# Designing a minibinder for an anti-sigma factor antagonist

How can a small helical protein cover an oily surface bordered by charged side chains? That is the problem posed by this site on an anti-sigma factor antagonist from Micrococcaceae, where leucines and isoleucines lie beside arginine and lysine. All structures and binding outcomes here are computed, not measured.

Target sequence: MQFEVEPTGGDGAVIRLSGRLNMIAAPLFRELVTRIVDQEGRTRIVVDLAGTDFMDSTGLGALISGLKTTRLAGGDLRIAQACAGGTCGGHDR

Starting binder, 91 residues: MSEEFFSEKLWKERLELLAKDLAERFKPELKKELSPRKAAKIFNTIMDTFSEFERRFEKLNPDPEVRREFDKALDESLDKLEELIVNNALN

Predicted starting complex, target first:
């Protein structure tokens, strides 16, 4: 279970999850979102689940908690899913 | 009169019911294996539902104090929804 954070633009970030988003990872994810928002001022978060191979209700709860945190700061949290066949169109050329 | 239709108690009660309704809707899926793809779909449905509720609230042209109370109630509803989703998995 690992989190990779990539800043995007002036007020955004991508959180890339690898491994299992479960009862152990959930509080770590919540703390990460809080830190990105409160300490870095990045309130528009995209969570990339392409590397996530397990999810349960505590993981889903953590995503909802992240939505609340970003919303309180005036932003949002969305989930992105990577294209399985490569980066949509680039592979064919 | 027409202000009573948009009272704080009406919105807070509806937001709490919204959380309970969503948790009940997803209860069968939460009792089954929950994949990342299925979790994303559930999350997006939750986002869409709360966004629509907020959109309807905005049409009432609330003053800033009512808006702050709505924001607090919405956050409490998301907290309740999270609690219900986690409790369904544990129970």
């Amino acid at each position: 279970m690992q989190f990779e954070v990539e800043p995007t633009g002036g007020d955004g970030a991508v959180i890339r999850l690898s491994g299992r988003l479960n009862m152990i990872a959930a509080p770590l994810f919540r703390e990460l979102v809080t830190r990105i928002v409160d300490q870095e001022g990045r309130t528009r978060i995209v969570v990339d689940l392409a590397g996530t191979d397990f999810m349960d209700s505590t993981g889903l709860g953590a995503l909802i908690s992240g939505l609340k945190t970003t919303r309180l700061a005036g932003g949002d949290l969305r989930i992105a899913q990577a294209c399985a066949g490569g980066t949509c169109g680039g592979h064919d050329r | 009169m027409s202000e009573e239709f948009f009272s704080e108690k009406l919105w807070k009660e509806r937001l709490e019911l919204l959380a309970k309704d969503l948790a009940e809707r997803f209860k069968p899926e939460l009792k089954k294996e929950l994949s990342p793809r299925k979790a994303a779909k559930i999350f997006n449905t939750i986002m869409d539902t709360f966004s629509e509720f907020e959109r309807r609230f905005e049409k009432l042209n609330p003053d800033p104090e009512v808006r702050r109370e709505f924001d607090k109630a919405l956050d409490e509803s998301l907290d309740k929804l999270e609690e219900l989703i986690v409790n369904n998995a544990l129970n």

Each candidate is compared with the template, the best design so far. Changed positions always belong to the binder.

## 1. Position 75

Q: D75, in binder helix 3, touches target K68 and L72 and forms a salt bridge with R71. Does D to A at position 75 enhance predicted affinity?

A: Yes, it is enhanced, and this candidate becomes the template. Alanine gives up the bridge but keeps the other contacts, while binder L78 reaches target L67. A small nonpolar group may sit more comfortably beside target L72 than a carboxylate does.

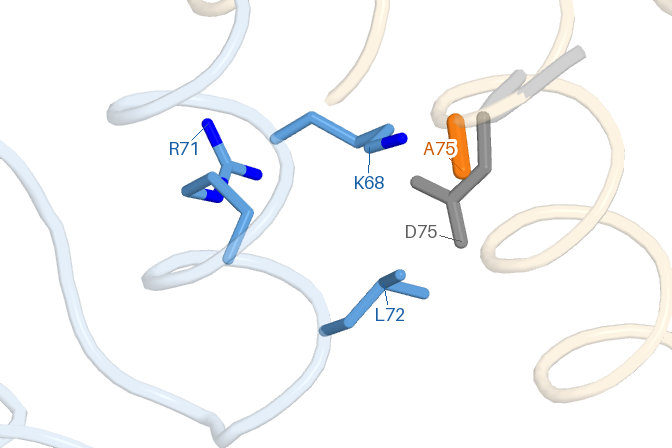
D to A at position 75 near target K68, R71 and L72, with the old side chain gray, the new one orange and target residues blue. Each close-up shows one of several predicted models, with close polar atoms joined by dashes; the text follows the consensus of the predictions, so the two can differ.

## 2. Positions 43, 54 and 74

Q: In helix 2, F43 rests against target L63, I64, L67, L77 and I79, and E54 pairs with target R71, which L74 grazes. Is F to L at position 43, with E to P at 54 and L to K at 74, an upgrade?

A: No, it is a large predicted downgrade. L43 loses target L77, proline drops the salt bridge and may distort the helix, and K74 brings positive charge near target R71. Any of these could contribute.

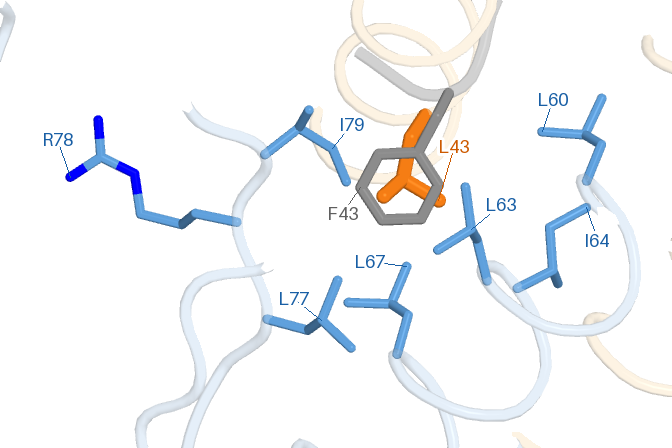
F to L at position 43, with target L63, I64, L67, L77 and I79.

## 3. Positions 34, 43 and 82

Q: Loop residue L34 touches target D56, F43 occupies the oily patch, and E82 pairs with target R30 beside G61. What's the verdict on L to I at position 34, F to G at 43 and E to Y at 82?

A: Unfavourable, with weaker predicted binding. I34 gains a backbone hydrogen bond with target M55, and Y82 hydrogen-bonds to target R30, but G43 only brushes target I79. The vacated patch and lost charge pair probably outweigh the gains.

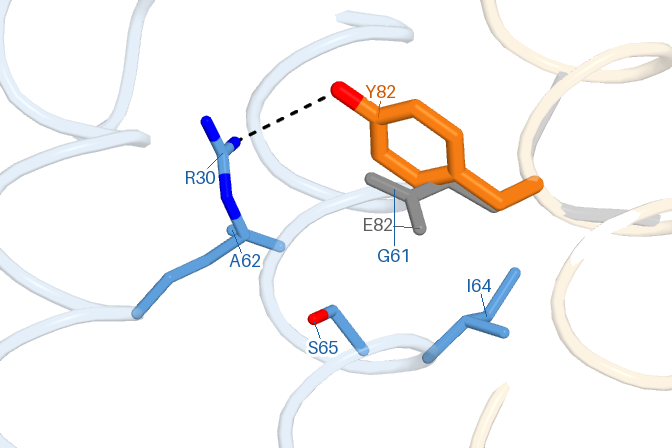
E to Y at position 82, with target R30, G61 and I64.

## 4. Position 20

Q: K20, in helix 1, has no lasting target contact. Good or bad for binding: K to E at position 20?

A: Neither, the prediction says. Glutamate also stays clear of the target, which likely explains why reversing the charge matters so little.

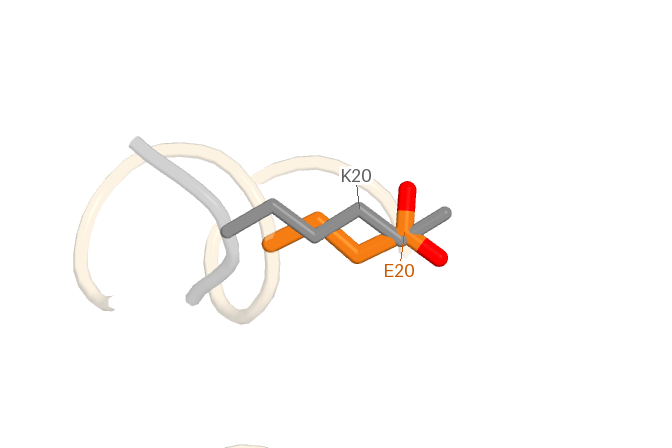
K to E at position 20, with no target residue close enough to draw.

## 5. Positions 34, 43 and 82

Q: L34 meets target D56, F43 the oily patch, and E82 target R30 and G61. Does the candidate with L to M at position 34, F to V at 43 and E to N at 82 lose affinity?

A: Yes, predicted affinity falls. M34 and N82 hydrogen-bond to the target backbone at M55 and G61 respectively, but the R30 bridge disappears and V43 retains only target L63 and I79. Binder L78 and L81 also leave target I64, so thinner packing is a plausible cause.

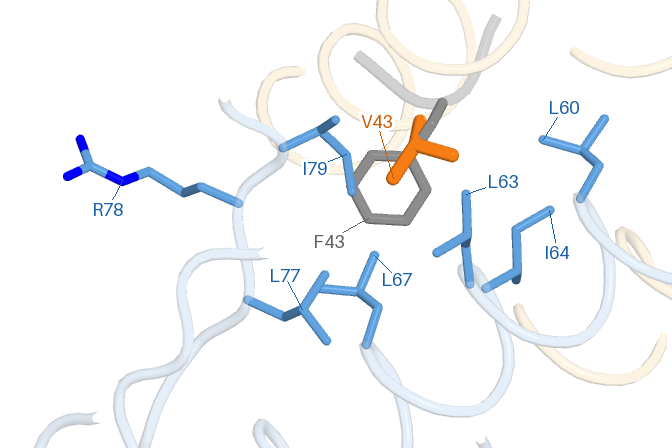
F to V at position 43, with target L63, I64, L67, L77 and I79.

## 6. Position 85

Q: I85, in helix 3, lies against target S57 and L60. Does I to Y at position 85 enhance affinity?

A: No, predicted affinity is diminished. Y85 touches target L60 and I64 and makes a backbone hydrogen bond to S57, while binder I46 loses target I64. The bulky ring may disturb neighbouring packing.

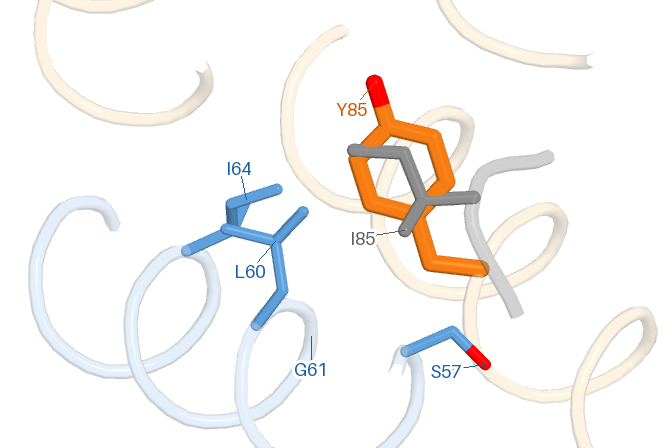
I to Y at position 85, with target S57, L60 and I64.

## 7. Positions 35, 37 and 82

Q: S35 skims target M55, R37 has no stable partner, and E82 bridges to target R30. Is S to G at position 35, with R to V at 37 and E to P at 82, an upgrade?

A: No, it is a predicted downgrade. G35 gains a backbone hydrogen bond with target M55, and V37 grazes target A82. P82 touches target G61 and I64 but cannot form the bridge. It may also bend helix 3, where L81 and I85 lose contacts.

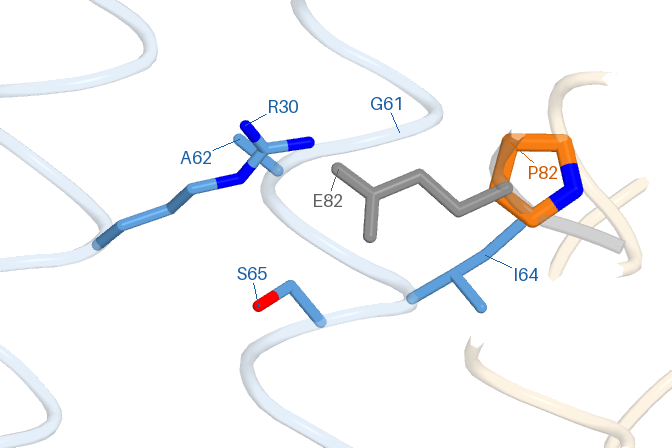
E to P at position 82, with target R30, G61 and I64.

## 8. Position 46

Q: I46, in helix 2, leans on target I64. What's the verdict on I to M at position 46?

A: Neutral: predicted binding is about unchanged. Methionine only brushes target I64, but binder F43 picks up target L60, perhaps compensating.

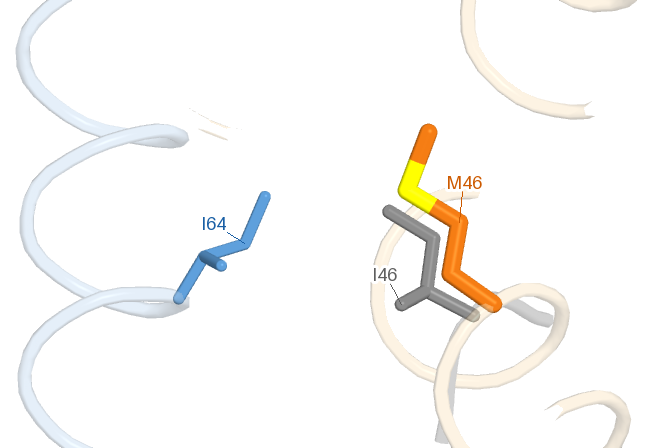
I to M at position 46, beside target I64.

## 9. Position 79

Q: D79, in helix 3, forms a salt bridge with target K68. Good or bad for binding: D to E at position 79?

A: Neither good nor bad in the model. The longer acid loses the bridge and hardly meets target K68, suggesting that this pair contributes little.

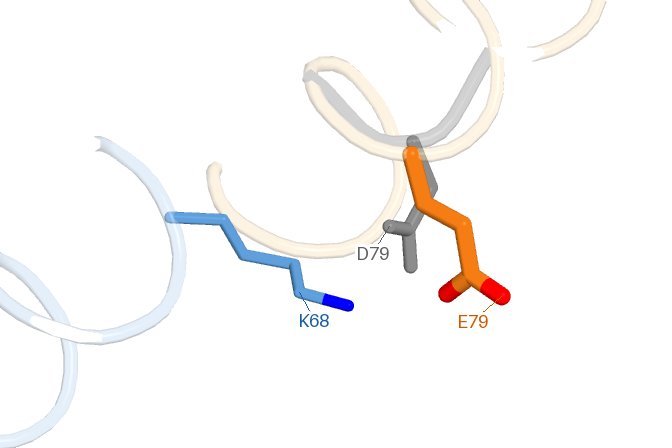
D to E at position 79, beside target K68.

## 10. Position 33

Q: Loop residue E33 has no persistent target contact. Does E to Q at position 33 cost affinity?

A: No, predicted affinity is preserved. Glutamine settles against target F54, a contact apparently too minor to help.

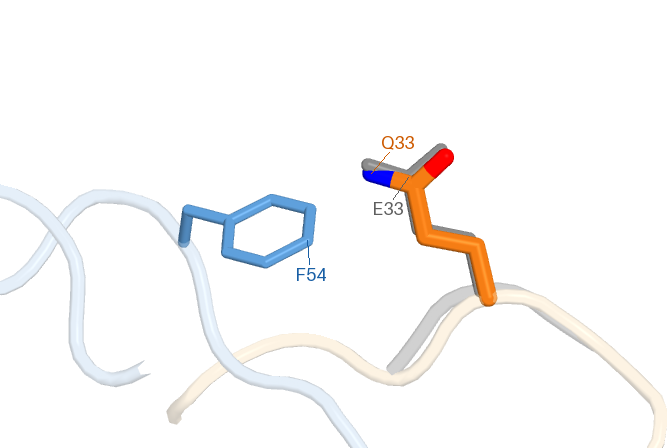
E to Q at position 33, beside target F54.

## 11. Positions 30, 44 and 71

Q: L30, N44 and D71 lightly touch target L60, I79 and L72, respectively. Does L to I at position 30, with N to R at 44 and D to L at 71, enhance affinity?

A: Yes, predicted affinity is enhanced, and all three changes enter the template. R44 hydrogen-bonds to the backbone of target I79, L71 nestles against target L72, and I30 grazes target S57. The hydrogen bond and the nonpolar contact are both plausible contributors, but neither is tested alone.

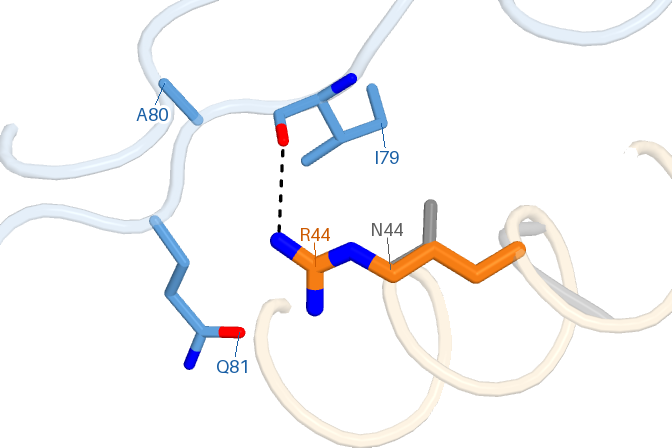
N to R at position 44, with target I79, A80 and Q81.

## 12. Positions 37, 48 and 85

Q: R37 and D48 lack regular target partners, while I85 touches target L60. Is R to K at position 37, with D to E at 48 and I to V at 85, an upgrade?

A: No, the prediction is more of a sidegrade. K37 and E48 stay unengaged, and V85 meets target S57, L60 and I64. Binder R44 loses its hydrogen bond, so that bond may be dispensable.

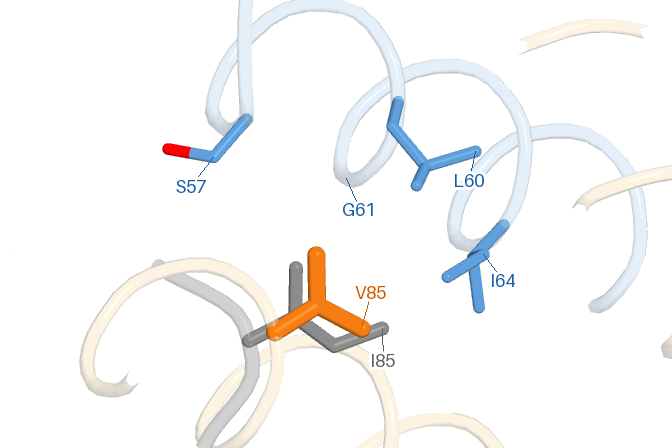
I to V at position 85, with target S57, L60 and I64.

## 13. Positions 21, 43 and 47

Q: D21 has no settled target contact, F43 fills the oily patch, and M47 lies along target R78. What's the verdict on D to K at position 21, F to M at 43 and M to I at 47?

A: Neutral, with similar predicted binding. K21 remains unengaged. M43 covers target L60, L63, I64 and I79, while I47 takes over target L67 and L77. Together they seem to cover the ground that phenylalanine held.

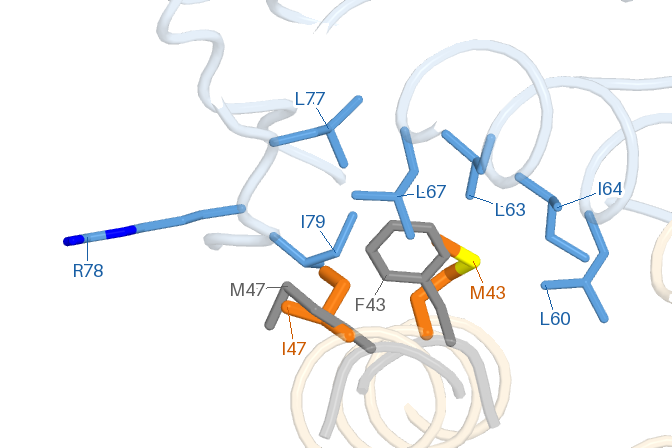
F to M at position 43 and M to I at 47, with target L60, L63, I64, L67, L77, R78 and I79.

## 14. Positions 40, 54 and 85

Q: A40 touches target I79, E54 pairs with target R71, and I85 touches target L60. Good or bad for binding: A to Q at position 40, E to K at 54 and I to K at 85?

A: Bad, by a large predicted margin. Q40 shifts to target L49, K54 trades the salt bridge for a glancing contact between like charges, and K85 leaves target L60 for S57 and G61. Repulsion and lost nonpolar contacts probably both count.

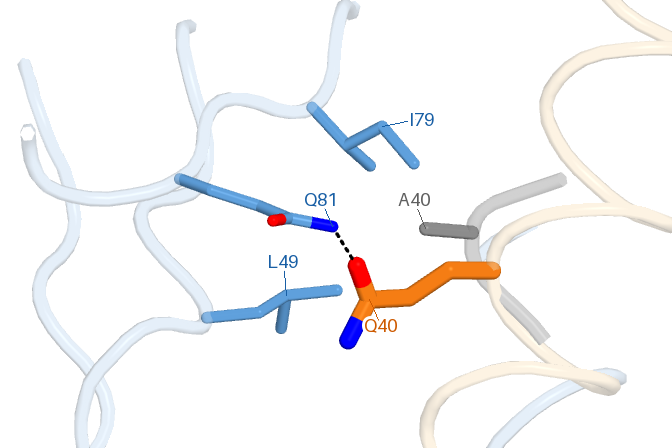
A to Q at position 40, with target L49, I79 and Q81.

## 15. Position 47

Q: M47 lies along target R78. Does M to I at position 47, on its own, cost affinity?

A: Yes, predicted affinity is lost. Isoleucine only skims target L67, L77 and R78. Candidate 13 tolerates the same change, perhaps because flexible M43 leaves room for the branched side chain where F43 does not.

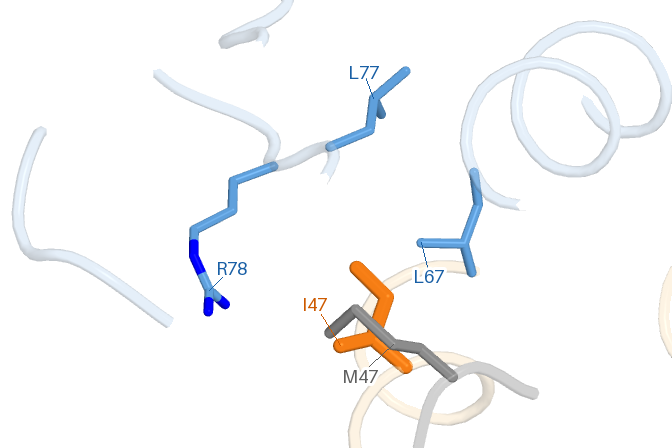
M to I at position 47, with target L67, L77 and R78.

## 16. Positions 40, 46 and 82

Q: A40 touches target I79, I46 touches target I64, and E82 meets target R30, G61 and I64. Does A to Q at position 40, with I to M at 46 and E to W at 82, enhance affinity?

A: No, predicted affinity is greatly diminished. Q40 keeps target I79 and hydrogen-bonds to the backbone of target A82, M46 grazes target I64, and W82 retains only target G61. Since M46 alone is neutral on the earlier template, suspicion falls on the larger residue at 40 and the lost bridge at 82.

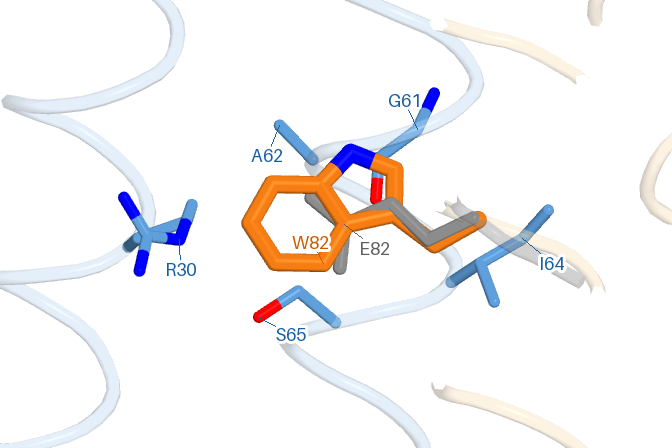
E to W at position 82, with target R30, G61 and I64.

## 17. Position 85

Q: I85 rests on target L60. Is I to V at position 85, on its own, an upgrade?

A: No, it is a predicted sidegrade. Valine touches target S57, L60 and I64, and seems to fit this spot about as well as isoleucine.

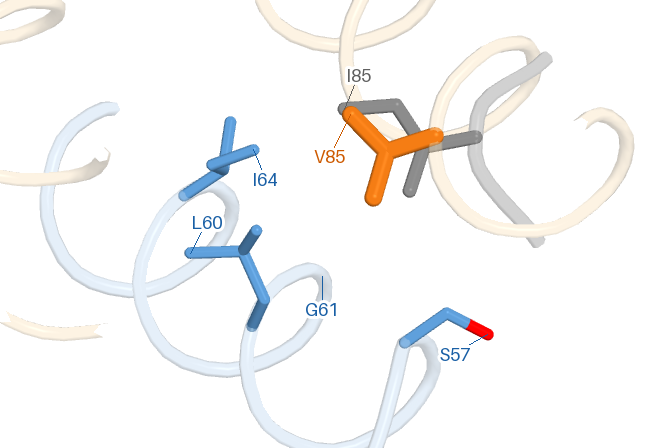
I to V at position 85, with target S57, L60 and I64.

## What the target wants

The best design is candidate 11, with a confidently predicted interface. It carries D to A at position 75, L to I at 30, N to R at 44 and D to L at 71.

Its sequence: MSEEFFSEKLWKERLELLAKDLAERFKPEIKKELSPRKAAKIFRTIMDTFSEFERRFEKLNPDPEVRREFLKALAESLDKLEELIVNNALN

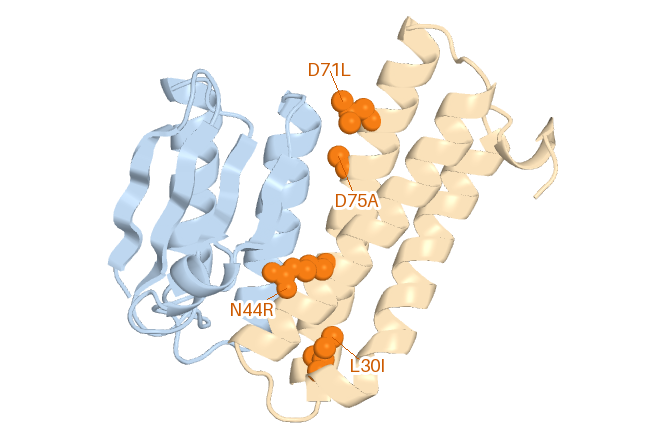
The final complex, with the target pale blue, the binder pale orange and side chains that differ from the start as orange spheres.

The predictions favor a large nonpolar residue at binder position 43, covering target L63, I64, L67, L77 and I79. F works with M at 47, and M with I at 47 is comparable. Position 85 suits I or V against target L60, and position 46 accepts I or M. Near target L72, alanine beats aspartate at binder 75, and leucine at 71 belongs to an improved combination, as does arginine at 44.

They also favor keeping binder A40 small and retaining E54 and E82 opposite target R71 and R30. Every candidate replacing one of these fares worse, although always with other changes present. Salt bridges are not all equal, since those from binder 75 and 79 can go without a predicted penalty.

The features to avoid, on these predictions, are tyrosine at binder 85, isoleucine at 47 alongside F43 and, less certainly, a shorter side chain at 43, proline within the contacting helices, and lysine facing target R71.